The target is an anti-sigma regulatory factor from Paenibacillus.

Target sequence: MEMMHIGIQSDVIHARERGREIARSVGFNLVDQTIIAYTISELALKLISFAEKGHMTIRQLCYSKGEQASGVEVRLFDHFRGPSRIQQQWLDKFAADLELTHDQLRGTMITFRKWIHSEVRYSTPNCAAGEE

Starting minibinder sequence: SEPIRQLKKAIPALIKMRKDKIAELKANGEYTPENLKAVYTLMGDLLQPAVAEVTEELAEEAAQ

A model of the two together, with the target as the first chain:
Amino acid sequence: MEMMHIGIQSDVIHARERGREIARSVGFNLVDQTIIAYTISELALKLISFAEKGHMTIRQLCYSKGEQASGVEVRLFDHFRGPSRIQQQWLDKFAADLELTHDQLRGTMITFRKWIHSEVRYSTPNCAAGEE
Amino acid sequence: SEPIRQLKKAIPALIKMRKDKIAELKANGEYTPENLKAVYTLMGDLLQPAVAEVTEELAEEAAQ
């Protein structure tokens, strides 16, 4: 699992490029790599617009422990305490299913998952190819 | 070649993303020349890695 701080525009660029690189290494085609990079860019820009700073994590997903990675999970965390500043309807514009979780003490978390075969399947995050 | 074929598929996806982003700007009352330029800049930045991959593949083939 990889963590990146998000606070300025250059962080957004680094995050989307890193997400694209990881998606490429997992085996996503170019279209899906572009979708992942776009989604990261838009979410990170949104986070900067209201929360000042936060962080992003990227991990590889697999169907079974010990198998090669076949998916990617991206989570964005704002550290903003208070009411949610991200509206669910804004998230509906993205091609991928996004999960929004908000806690007034811990902020908002957005989880984005994508699988190479477009199957929605969650296995353990401990893939053989993976970093934690 | 495979990289060129993948790039050709990525272009329609980027056009859709651009269209959707412009629609968002209009809906939010943010359809300005500055924001439109930023949208086109983002689309170019998203395309650049795909262009680089094709360029790298062609250079590798030429070195063979």
């Amino acid at each position: 699992m990889e963590m990146m701080h998000i606070g300025i525009q250059s962080d957004v660029i680094h995050a989307r490029e890193r997400g694209r690189e990881i998606a490429r290494s997992v085996g996503f085609n170019l279209v899906d790599q572009t979708i992942i990079a776009y989604t990261i860019s838009e979410l990170a820009l949104k986070l900067i617009s209201f929360a000042e700073k936060g962080h992003m994590t990227i991990r590889q997903l697999c169907y079974s422990k010990g198998e090669q990675a076949s998916g990617v999970e991206v989570r964005l965390f704002d550290h903003f305490r208070g009411p949610s500043r991200i509206q669910q309807q804004w998230l509906d514009k993205f091609a991928a299913d996004l999960e929004l979780t908000h806690d007034q003490l811990r902020g908002t978390m957005i989880t984005f998952r994508k699988w190479i075969h477009s199957e929605v399947r969650y296995s353990t995050p401990n893939c053989a190819a993976g970093e934690e | 070649s495979e990289p060129i074929r993948q790039l050709k598929k990525a272009i329609p996806a980027l056009i859709k993303m651009r269209k959707d982003k412009i629609a968002e700007l209009k809906a939010n009352g943010e359809y300005t020349p500055e924001n439109l330029k930023a949208v086109y800049t983002l689309m170019g930045d998203l395309l650049q890695p795909a262009v680089a991959e094709v360029t790298e593949e062609l250079a590798e083939e030429a070195a063979q």

All structures here are computer models, and every effect on binding is predicted from them rather than measured.

## Mutant 1: p.Met17Lys

Met17, on the binder's first helix, rests against target Thr34, Ile35 and Tyr38. Swapping it for lysine is predicted to weaken binding, so the starting design remains the parent, the design on which the next mutant is built. The mutant cannot be placed reliably on the target. Lysine is about as long as methionine but ends in a charge, which is probably costly to bury against this largely nonpolar patch.

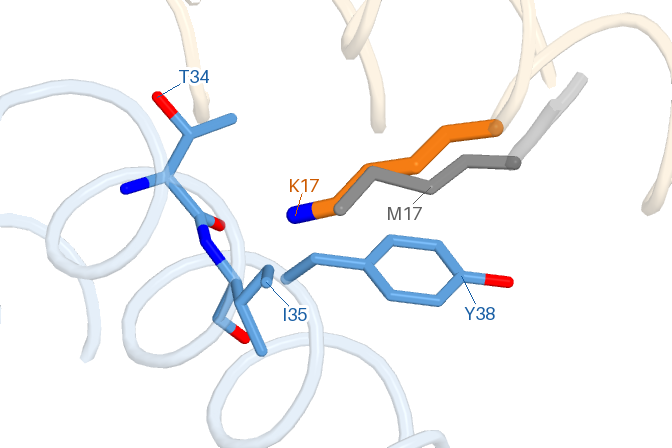
The p.Met17Lys swap laid onto the parent's pose, with the old side chain gray, the new one orange, and target Thr34, Ile35 and Tyr38 blue. In every panel, a dashed line is a polar contact in that particular model; the discussion ignores those that don't recur across predictions.

## Mutant 2: p.Glu24Phe and p.Leu46Glu

Binder Glu24 hydrogen-bonds to target Trp90 and forms a salt bridge with Lys93, though it lies near the target's like-charged Glu42. Leu46, on the binder's second helix, sits against target Ala37 and Tyr38. Together the swaps are expected to hurt, and neither is kept. No dependable bound structure emerges. Either removing the polar contacts or putting a charge into a hydrophobic contact could be responsible.

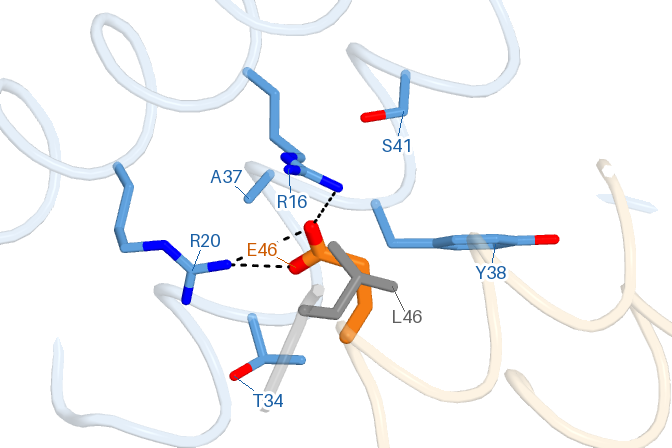
The p.Leu46Glu swap among target residues including Ala37, Tyr38 and Ser41.

## Mutant 3: p.Ala50Tyr

The small Ala50 on the binder's second helix touches target Leu30. Tyrosine here is predicted to weaken binding, and the parent stays. The mutant's placement is uncertain, but a rigid ring with a polar tip may fit poorly in the space beside that leucine.

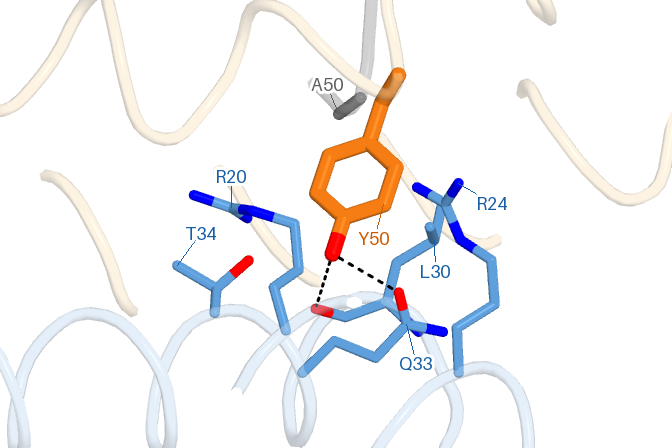
The p.Ala50Tyr swap near target Leu30, Gln33 and Thr34.

## Mutant 4: p.Leu7Pro and p.Met43Gln

Binder Leu7 only grazes target Leu30, while binder Met43 leans on target Tyr38. This pair is expected to hurt and is dropped. With no trustworthy complex to inspect, there are two plausible causes. Proline lacks the backbone NH that a helix uses for hydrogen bonding, and glutamine offers the tyrosine ring a more polar neighbor.

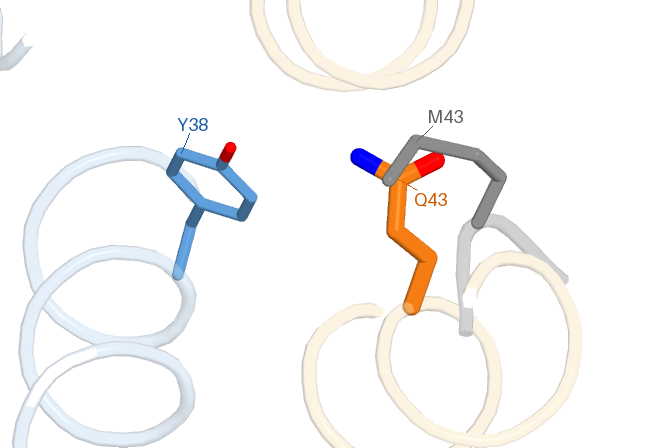
The p.Met43Gln swap laid onto the parent's pose beside target Tyr38.

## Mutant 5: p.Leu7Arg, p.Leu42Phe and p.Glu53Arg

In the parent, Leu7 brushes target Leu30, Leu42 lies against target Tyr38, and Glu53 forms a salt bridge with target Arg24. The prediction is that these swaps weaken binding, so none carries forward. The model settles on no clear arrangement. Arginine at binder position 53 might repel target Arg24, and phenylalanine might crowd target Tyr38, but the effects cannot be separated.

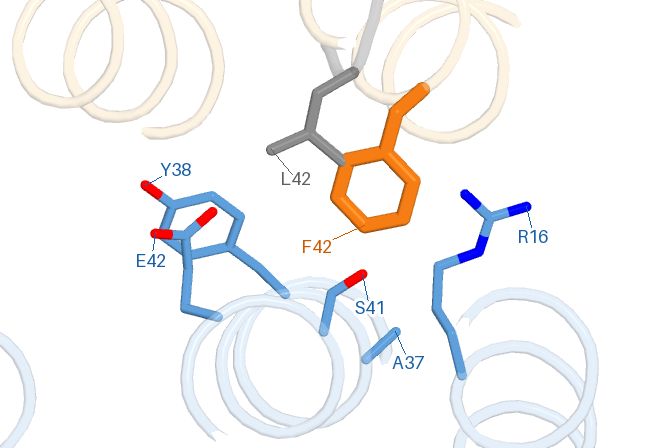
The p.Leu42Phe swap with target Arg16, Tyr38 and Ser41 nearby.

## Mutant 6: p.Met17Phe and p.Lys21Asn

These binder positions lie one helical turn apart. Met17 contacts target Thr34, Ile35 and Tyr38, and Lys21 lies along target Glu42, making a salt bridge with it. Changing both is expected to hurt, leaving the parent in place. How the mutant would sit is unclear. Short, neutral asparagine cannot replace the salt bridge, and phenylalanine may be too bulky for its site.

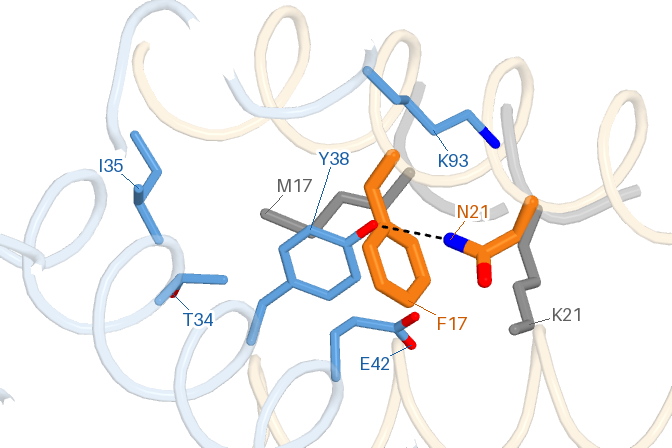
The p.Met17Phe and p.Lys21Asn swaps facing target Thr34, Ile35, Tyr38, Glu42 and Lys93.

## Mutant 7: p.Met17Leu

Binder Met17, which touches target Thr34, Ile35 and Tyr38, now becomes leucine. The swap is predicted to strengthen binding greatly, and this mutant becomes the parent. Leu17 holds steady contact only with target Tyr38, so a wider reach does not explain the gain. Leucine is uncharged, smaller than phenylalanine and less flexible than methionine, and it may settle against the ring while giving up less freedom of motion.

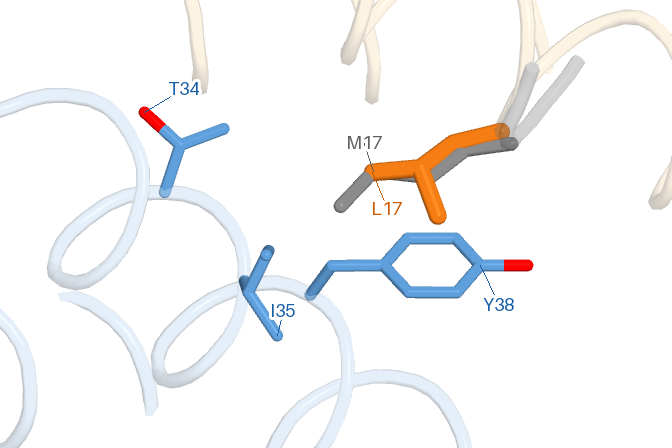
The p.Met17Leu swap beside target Thr34, Ile35 and Tyr38.

## Mutant 8: p.Tyr40Ala

Tyr40 is on the binder's second helix and has no lasting contact with the target. Trimming it to alanine leaves predicted binding essentially unchanged, and the parent keeps its tyrosine. Alanine makes no steady contact either, which suggests that this position lies outside the binding face.

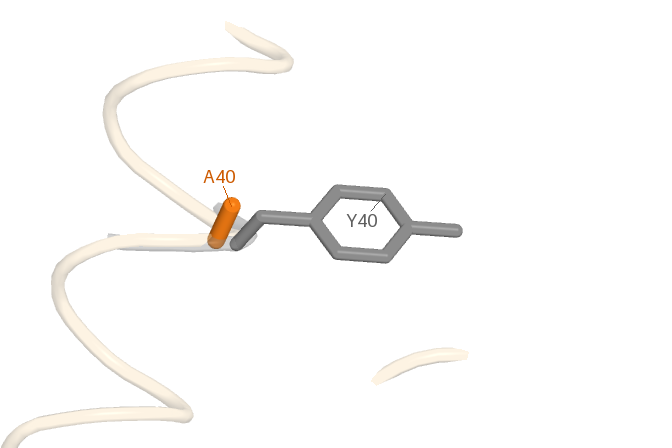
The p.Tyr40Ala swap, with no target residue close enough to be drawn.

## Mutant 9: p.Leu42Asp

In the current parent, Leu42 nestles against target Arg16 and Tyr38. Aspartate is expected to hurt badly and is not kept. The modelling finds no convincing way to seat this mutant. Although an acid could in principle pair with the arginine, aspartate is short and strongly hydrated, and it probably cannot replace leucine's nonpolar surface against the tyrosine.

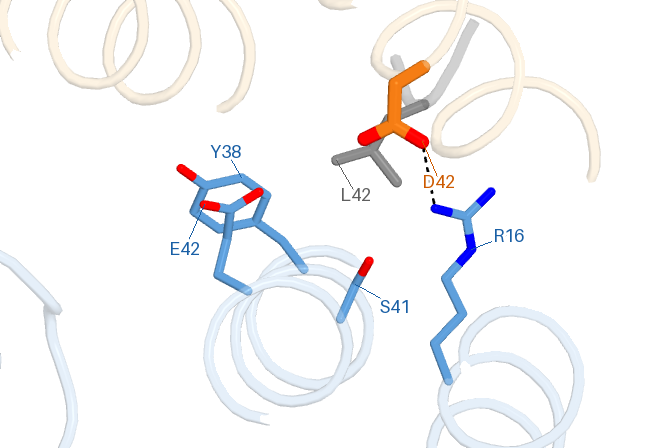
The p.Leu42Asp swap among target Arg16, Tyr38, Ser41 and Glu42.

## Mutant 10: p.Tyr31Asp and p.Glu53Gln

Tyr31 sits in the binder's loop without steady target contact, and binder Glu53 pairs with target Arg24 in a salt bridge. The two swaps are predicted to strengthen binding by a wide margin, and both enter the parent.

Asp31 also stays clear of the target, while Gln53 rests against target Arg24. Elsewhere, binder Glu56 takes up a salt bridge with that arginine, and binder Leu7 closes onto target Leu30. A neutral residue at 53 may let this end of the binder seat better, though the loop swap could contribute indirectly.

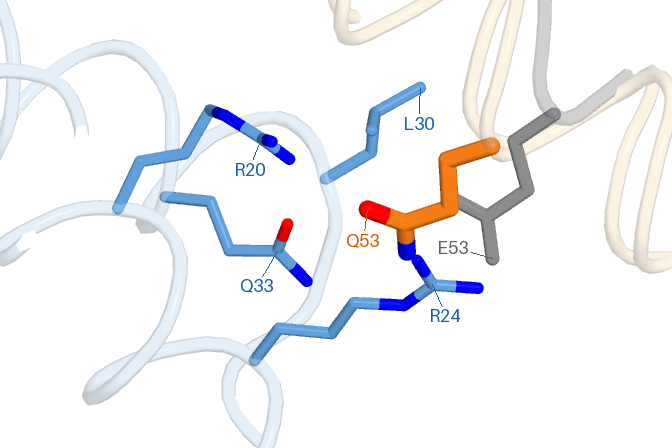
The p.Glu53Gln swap near target Arg20, Arg24, Leu30 and Gln33.

## Mutant 11: p.Gln6Asp and p.Leu42Trp

Binder Gln6 touches target Leu30 and hydrogen-bonds to its backbone, while binder Leu42 contacts target Arg16 and Tyr38. This combination is predicted to weaken binding sharply and is set aside. Its bound geometry is unresolved. Aspartate lacks glutamine's reach and its hydrogen-bond donor, and tryptophan may be too large for the leucine's space.

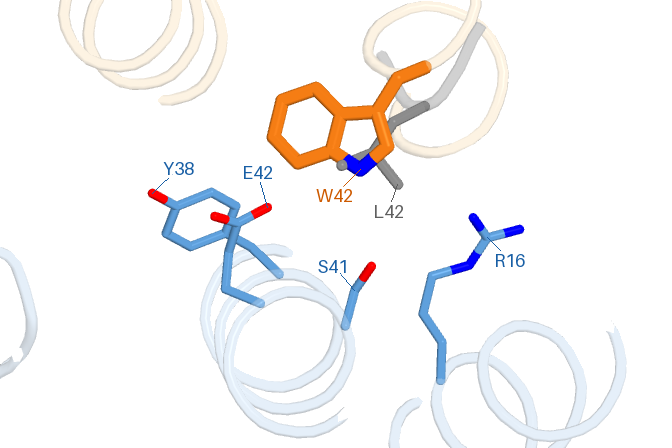
The p.Leu42Trp swap alongside target Arg16, Tyr38, Ser41 and Glu42.

## Mutant 12: p.Gln6Ile, p.Ala50Val and p.Gln53Glu

Binder Gln6 and Ala50 both touch target Leu30, with Gln6 also bonding to its backbone, and binder Gln53 lies against target Arg24. The swaps are expected to hurt a great deal, so the parent stands.

Ile6 and Val50 still meet target Leu30, but the hydrogen bond is gone. Glu53 touches that leucine too and regains its salt bridge to target Arg24. Meanwhile, binder Leu7 and Ala10 lose the leucine, and binder Glu56 loses the arginine. These losses plausibly outweigh the restored bridge, although no single swap can be blamed.

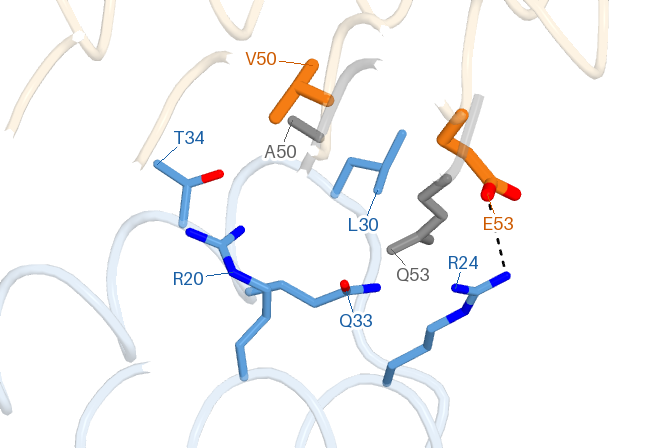
The p.Gln53Glu and p.Ala50Val swaps near target Arg20, Arg24, Leu30, Gln33 and Thr34.

## Mutant 13: p.Lys21Leu and p.Leu46Glu

Binder Lys21 supplies the salt bridge to target Glu42, and binder Leu46 covers target Ala37 and Tyr38. Replacing them is predicted to weaken binding severely, and both original residues stay. No reliable complex results. The likely trouble is a double mismatch, with a nonpolar side chain facing an acid and an acid facing a nonpolar patch.

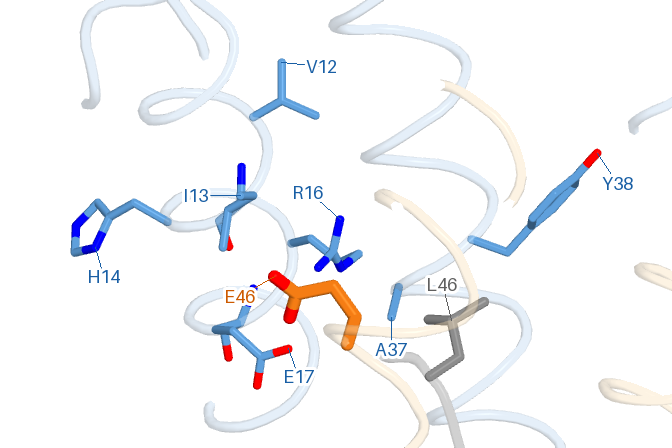
The p.Leu46Glu swap laid onto the parent's pose, with target residues including Arg16, Glu17, Ala37 and Tyr38.

## Mutant 14: p.Pro49Asp

Pro49, within the binder's second helix, touches target Arg20. Aspartate is expected neither to help nor to hurt, and it is not adopted. Asp49 rests on the same arginine without forming a salt bridge, and binder Leu42 picks up a contact with target Ser41. Simply placing opposite charges near each other appears insufficient here.

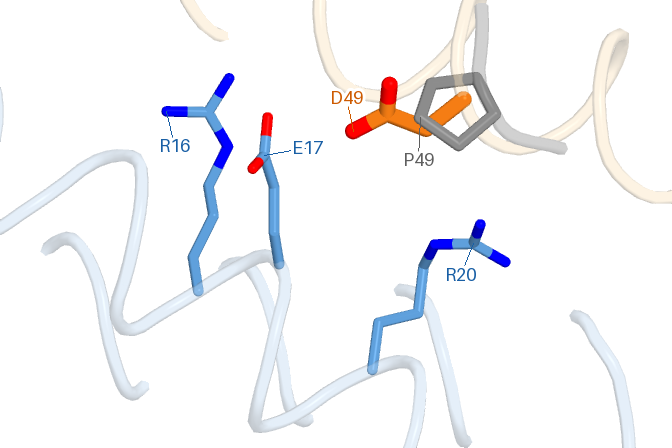
The p.Pro49Asp swap beside target Arg16, Glu17 and Arg20.

## Mutant 15: p.Met43Phe

Binder Met43 lies against target Tyr38. With phenylalanine in its place, predicted binding is about the same, so methionine stays. The new ring touches the same tyrosine, suggesting that this position has room for more than one hydrophobic shape.

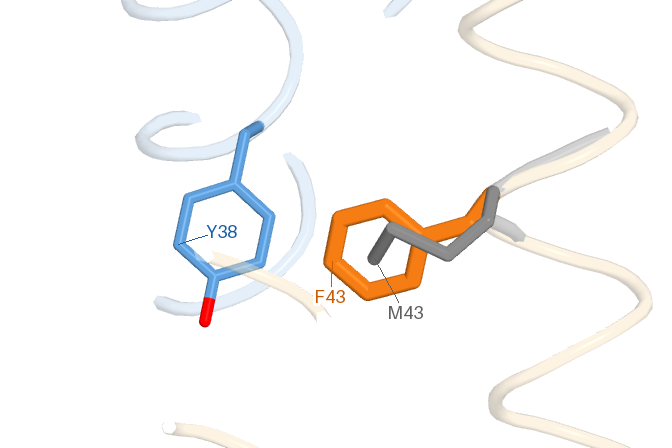
The p.Met43Phe swap next to target Tyr38.

## Mutant 16: p.Gln53Asp

Binder Gln53 rests against target Arg24. Swapping it for aspartate is predicted to weaken binding, and glutamine is retained. Asp53 keeps that contact and forms salt bridges with target Arg20 and Arg24, while binder Gln6 gains a contact with target Asn29. However, binder Glu56 loses its bridge to target Arg24, as it does in mutant 12. An acid at 53 may compete with its neighbor for the arginine while paying a cost to shed water.

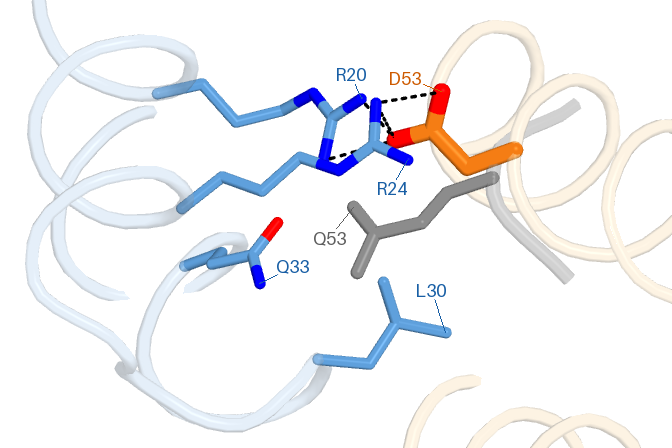
The p.Gln53Asp swap facing target Arg20, Arg24, Leu30 and Gln33.

## Mutant 17: p.Pro49Asp and p.Glu60Ala

Binder Pro49 contacts target Arg20, whereas Glu60, farther along the same helix, has no steady target partner. The pair is expected to make little difference and is not carried forward. Asp49 touches the arginine but also lies near target Glu17, whose like charge may offset any attraction. Binder Leu42 again reaches target Ser41, and Ala60 remains off the interface.

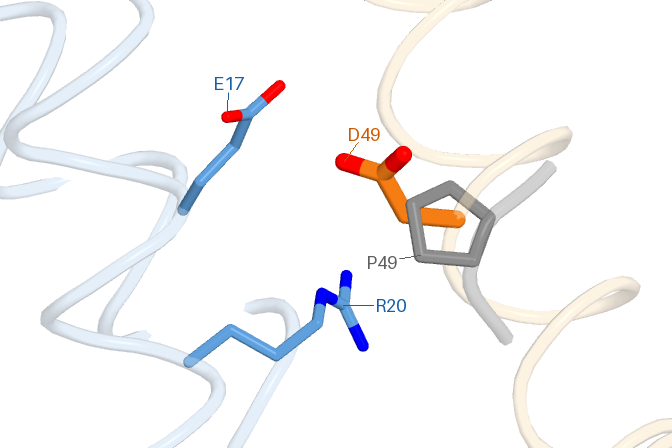
The p.Pro49Asp swap with target Glu17 and Arg20.

## Mutant 18: p.Leu14Ile, p.Ala50Leu and p.Glu60Ala

Leu14 on the binder's first helix meets target Thr34, binder Ala50 meets target Leu30, and binder Glu60 makes no lasting contact. Together these swaps are expected to help, and all three pass into the parent.

Ile14 and Leu50 keep the same partners, Ala60 has none, and binder Gln53 gains a hydrogen bond to target Arg20. Leucine may fill the space at position 50 better than alanine without tyrosine's rigid bulk. It is never tested alone, however, so the credit belongs to the set.

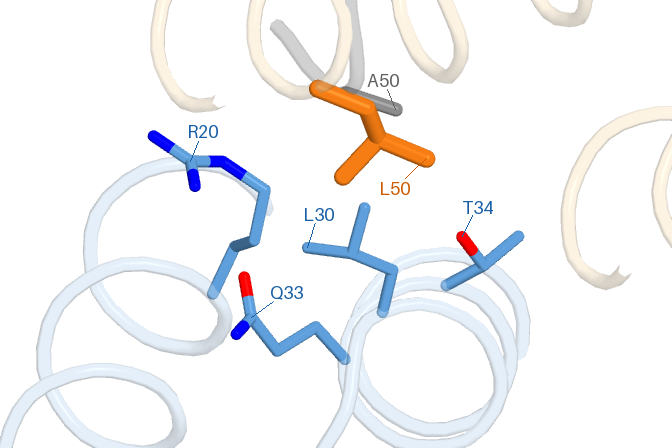
The p.Ala50Leu swap among target Arg20, Leu30, Gln33 and Thr34.

## Mutant 19: p.Leu50Glu and p.Glu57Asn

Binder Leu50 presses against target Leu30, and binder Glu57 forms a salt bridge with target Arg24. The swaps are predicted to weaken binding greatly, and neither is kept.

Glu50 still touches the leucine, and adds a salt bridge to target Arg20 and a hydrogen bond to target Thr34. Yet Asn57 makes no steady contact, binder Glu56 loses target Arg24, and binder Ala10 loses target Leu30. Binder Gln53 gives up its bond to target Arg20 and touches the leucine. The new polar contacts seem unable to repay this wider disruption.

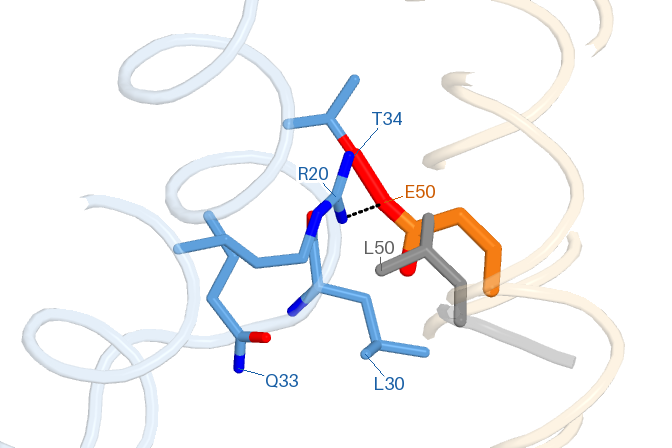
The p.Leu50Glu swap beside target Arg20, Leu30, Gln33 and Thr34.

## The resulting design

Mutant 18 is the best of the series and is predicted to bind far more strongly than the start, with a confidently modelled interface. It carries p.Leu14Ile, p.Met17Leu, p.Tyr31Asp, p.Ala50Leu, p.Glu53Gln and p.Glu60Ala.

Final sequence: SEPIRQLKKAIPAIIKLRKDKIAELKANGEDTPENLKAVYTLMGDLLQPLVAQVTEELAAEAAQ

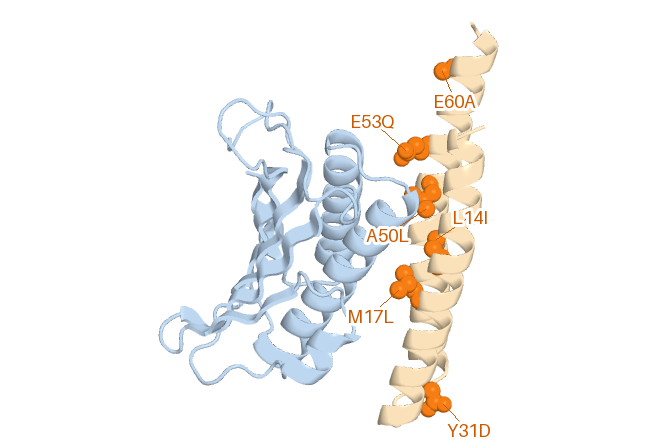
The whole final complex, with the target pale blue, the binder pale orange, and side chains that differ from the start as orange spheres.

## What this target wants

The predictions favor a hydrophobic center around target Thr34, Ala37 and Tyr38, made of binder Ile14, Leu17, Leu42, Leu46 and either methionine or phenylalanine at 43. Leucine at 17 is the clearest single gain. Target Leu30 anchors a second cluster, formed by binder Leu7, Ala10 and Leu50, with Gln6 bonding to the target backbone.

Around these patches, the favored design is polar. Binder Lys21 pairs with target Glu42, binder Glu24 with target Trp90 and Lys93, and binder Asp45 with target Arg16. Neutral glutamine is preferred at binder position 53, with Glu56 and Glu57 supplying the salt bridges to target Arg24.

The predictions argue against lysine at binder position 17, aspartate at 42 or 53, and tyrosine at 50. Acids at 46 or 50, aromatic rings at 17 or 42, proline at 7, and the loss of Gln6 or Lys21 also look unfavorable, though that evidence comes only from combined swaps. A new salt bridge is best judged together with the contacts it displaces.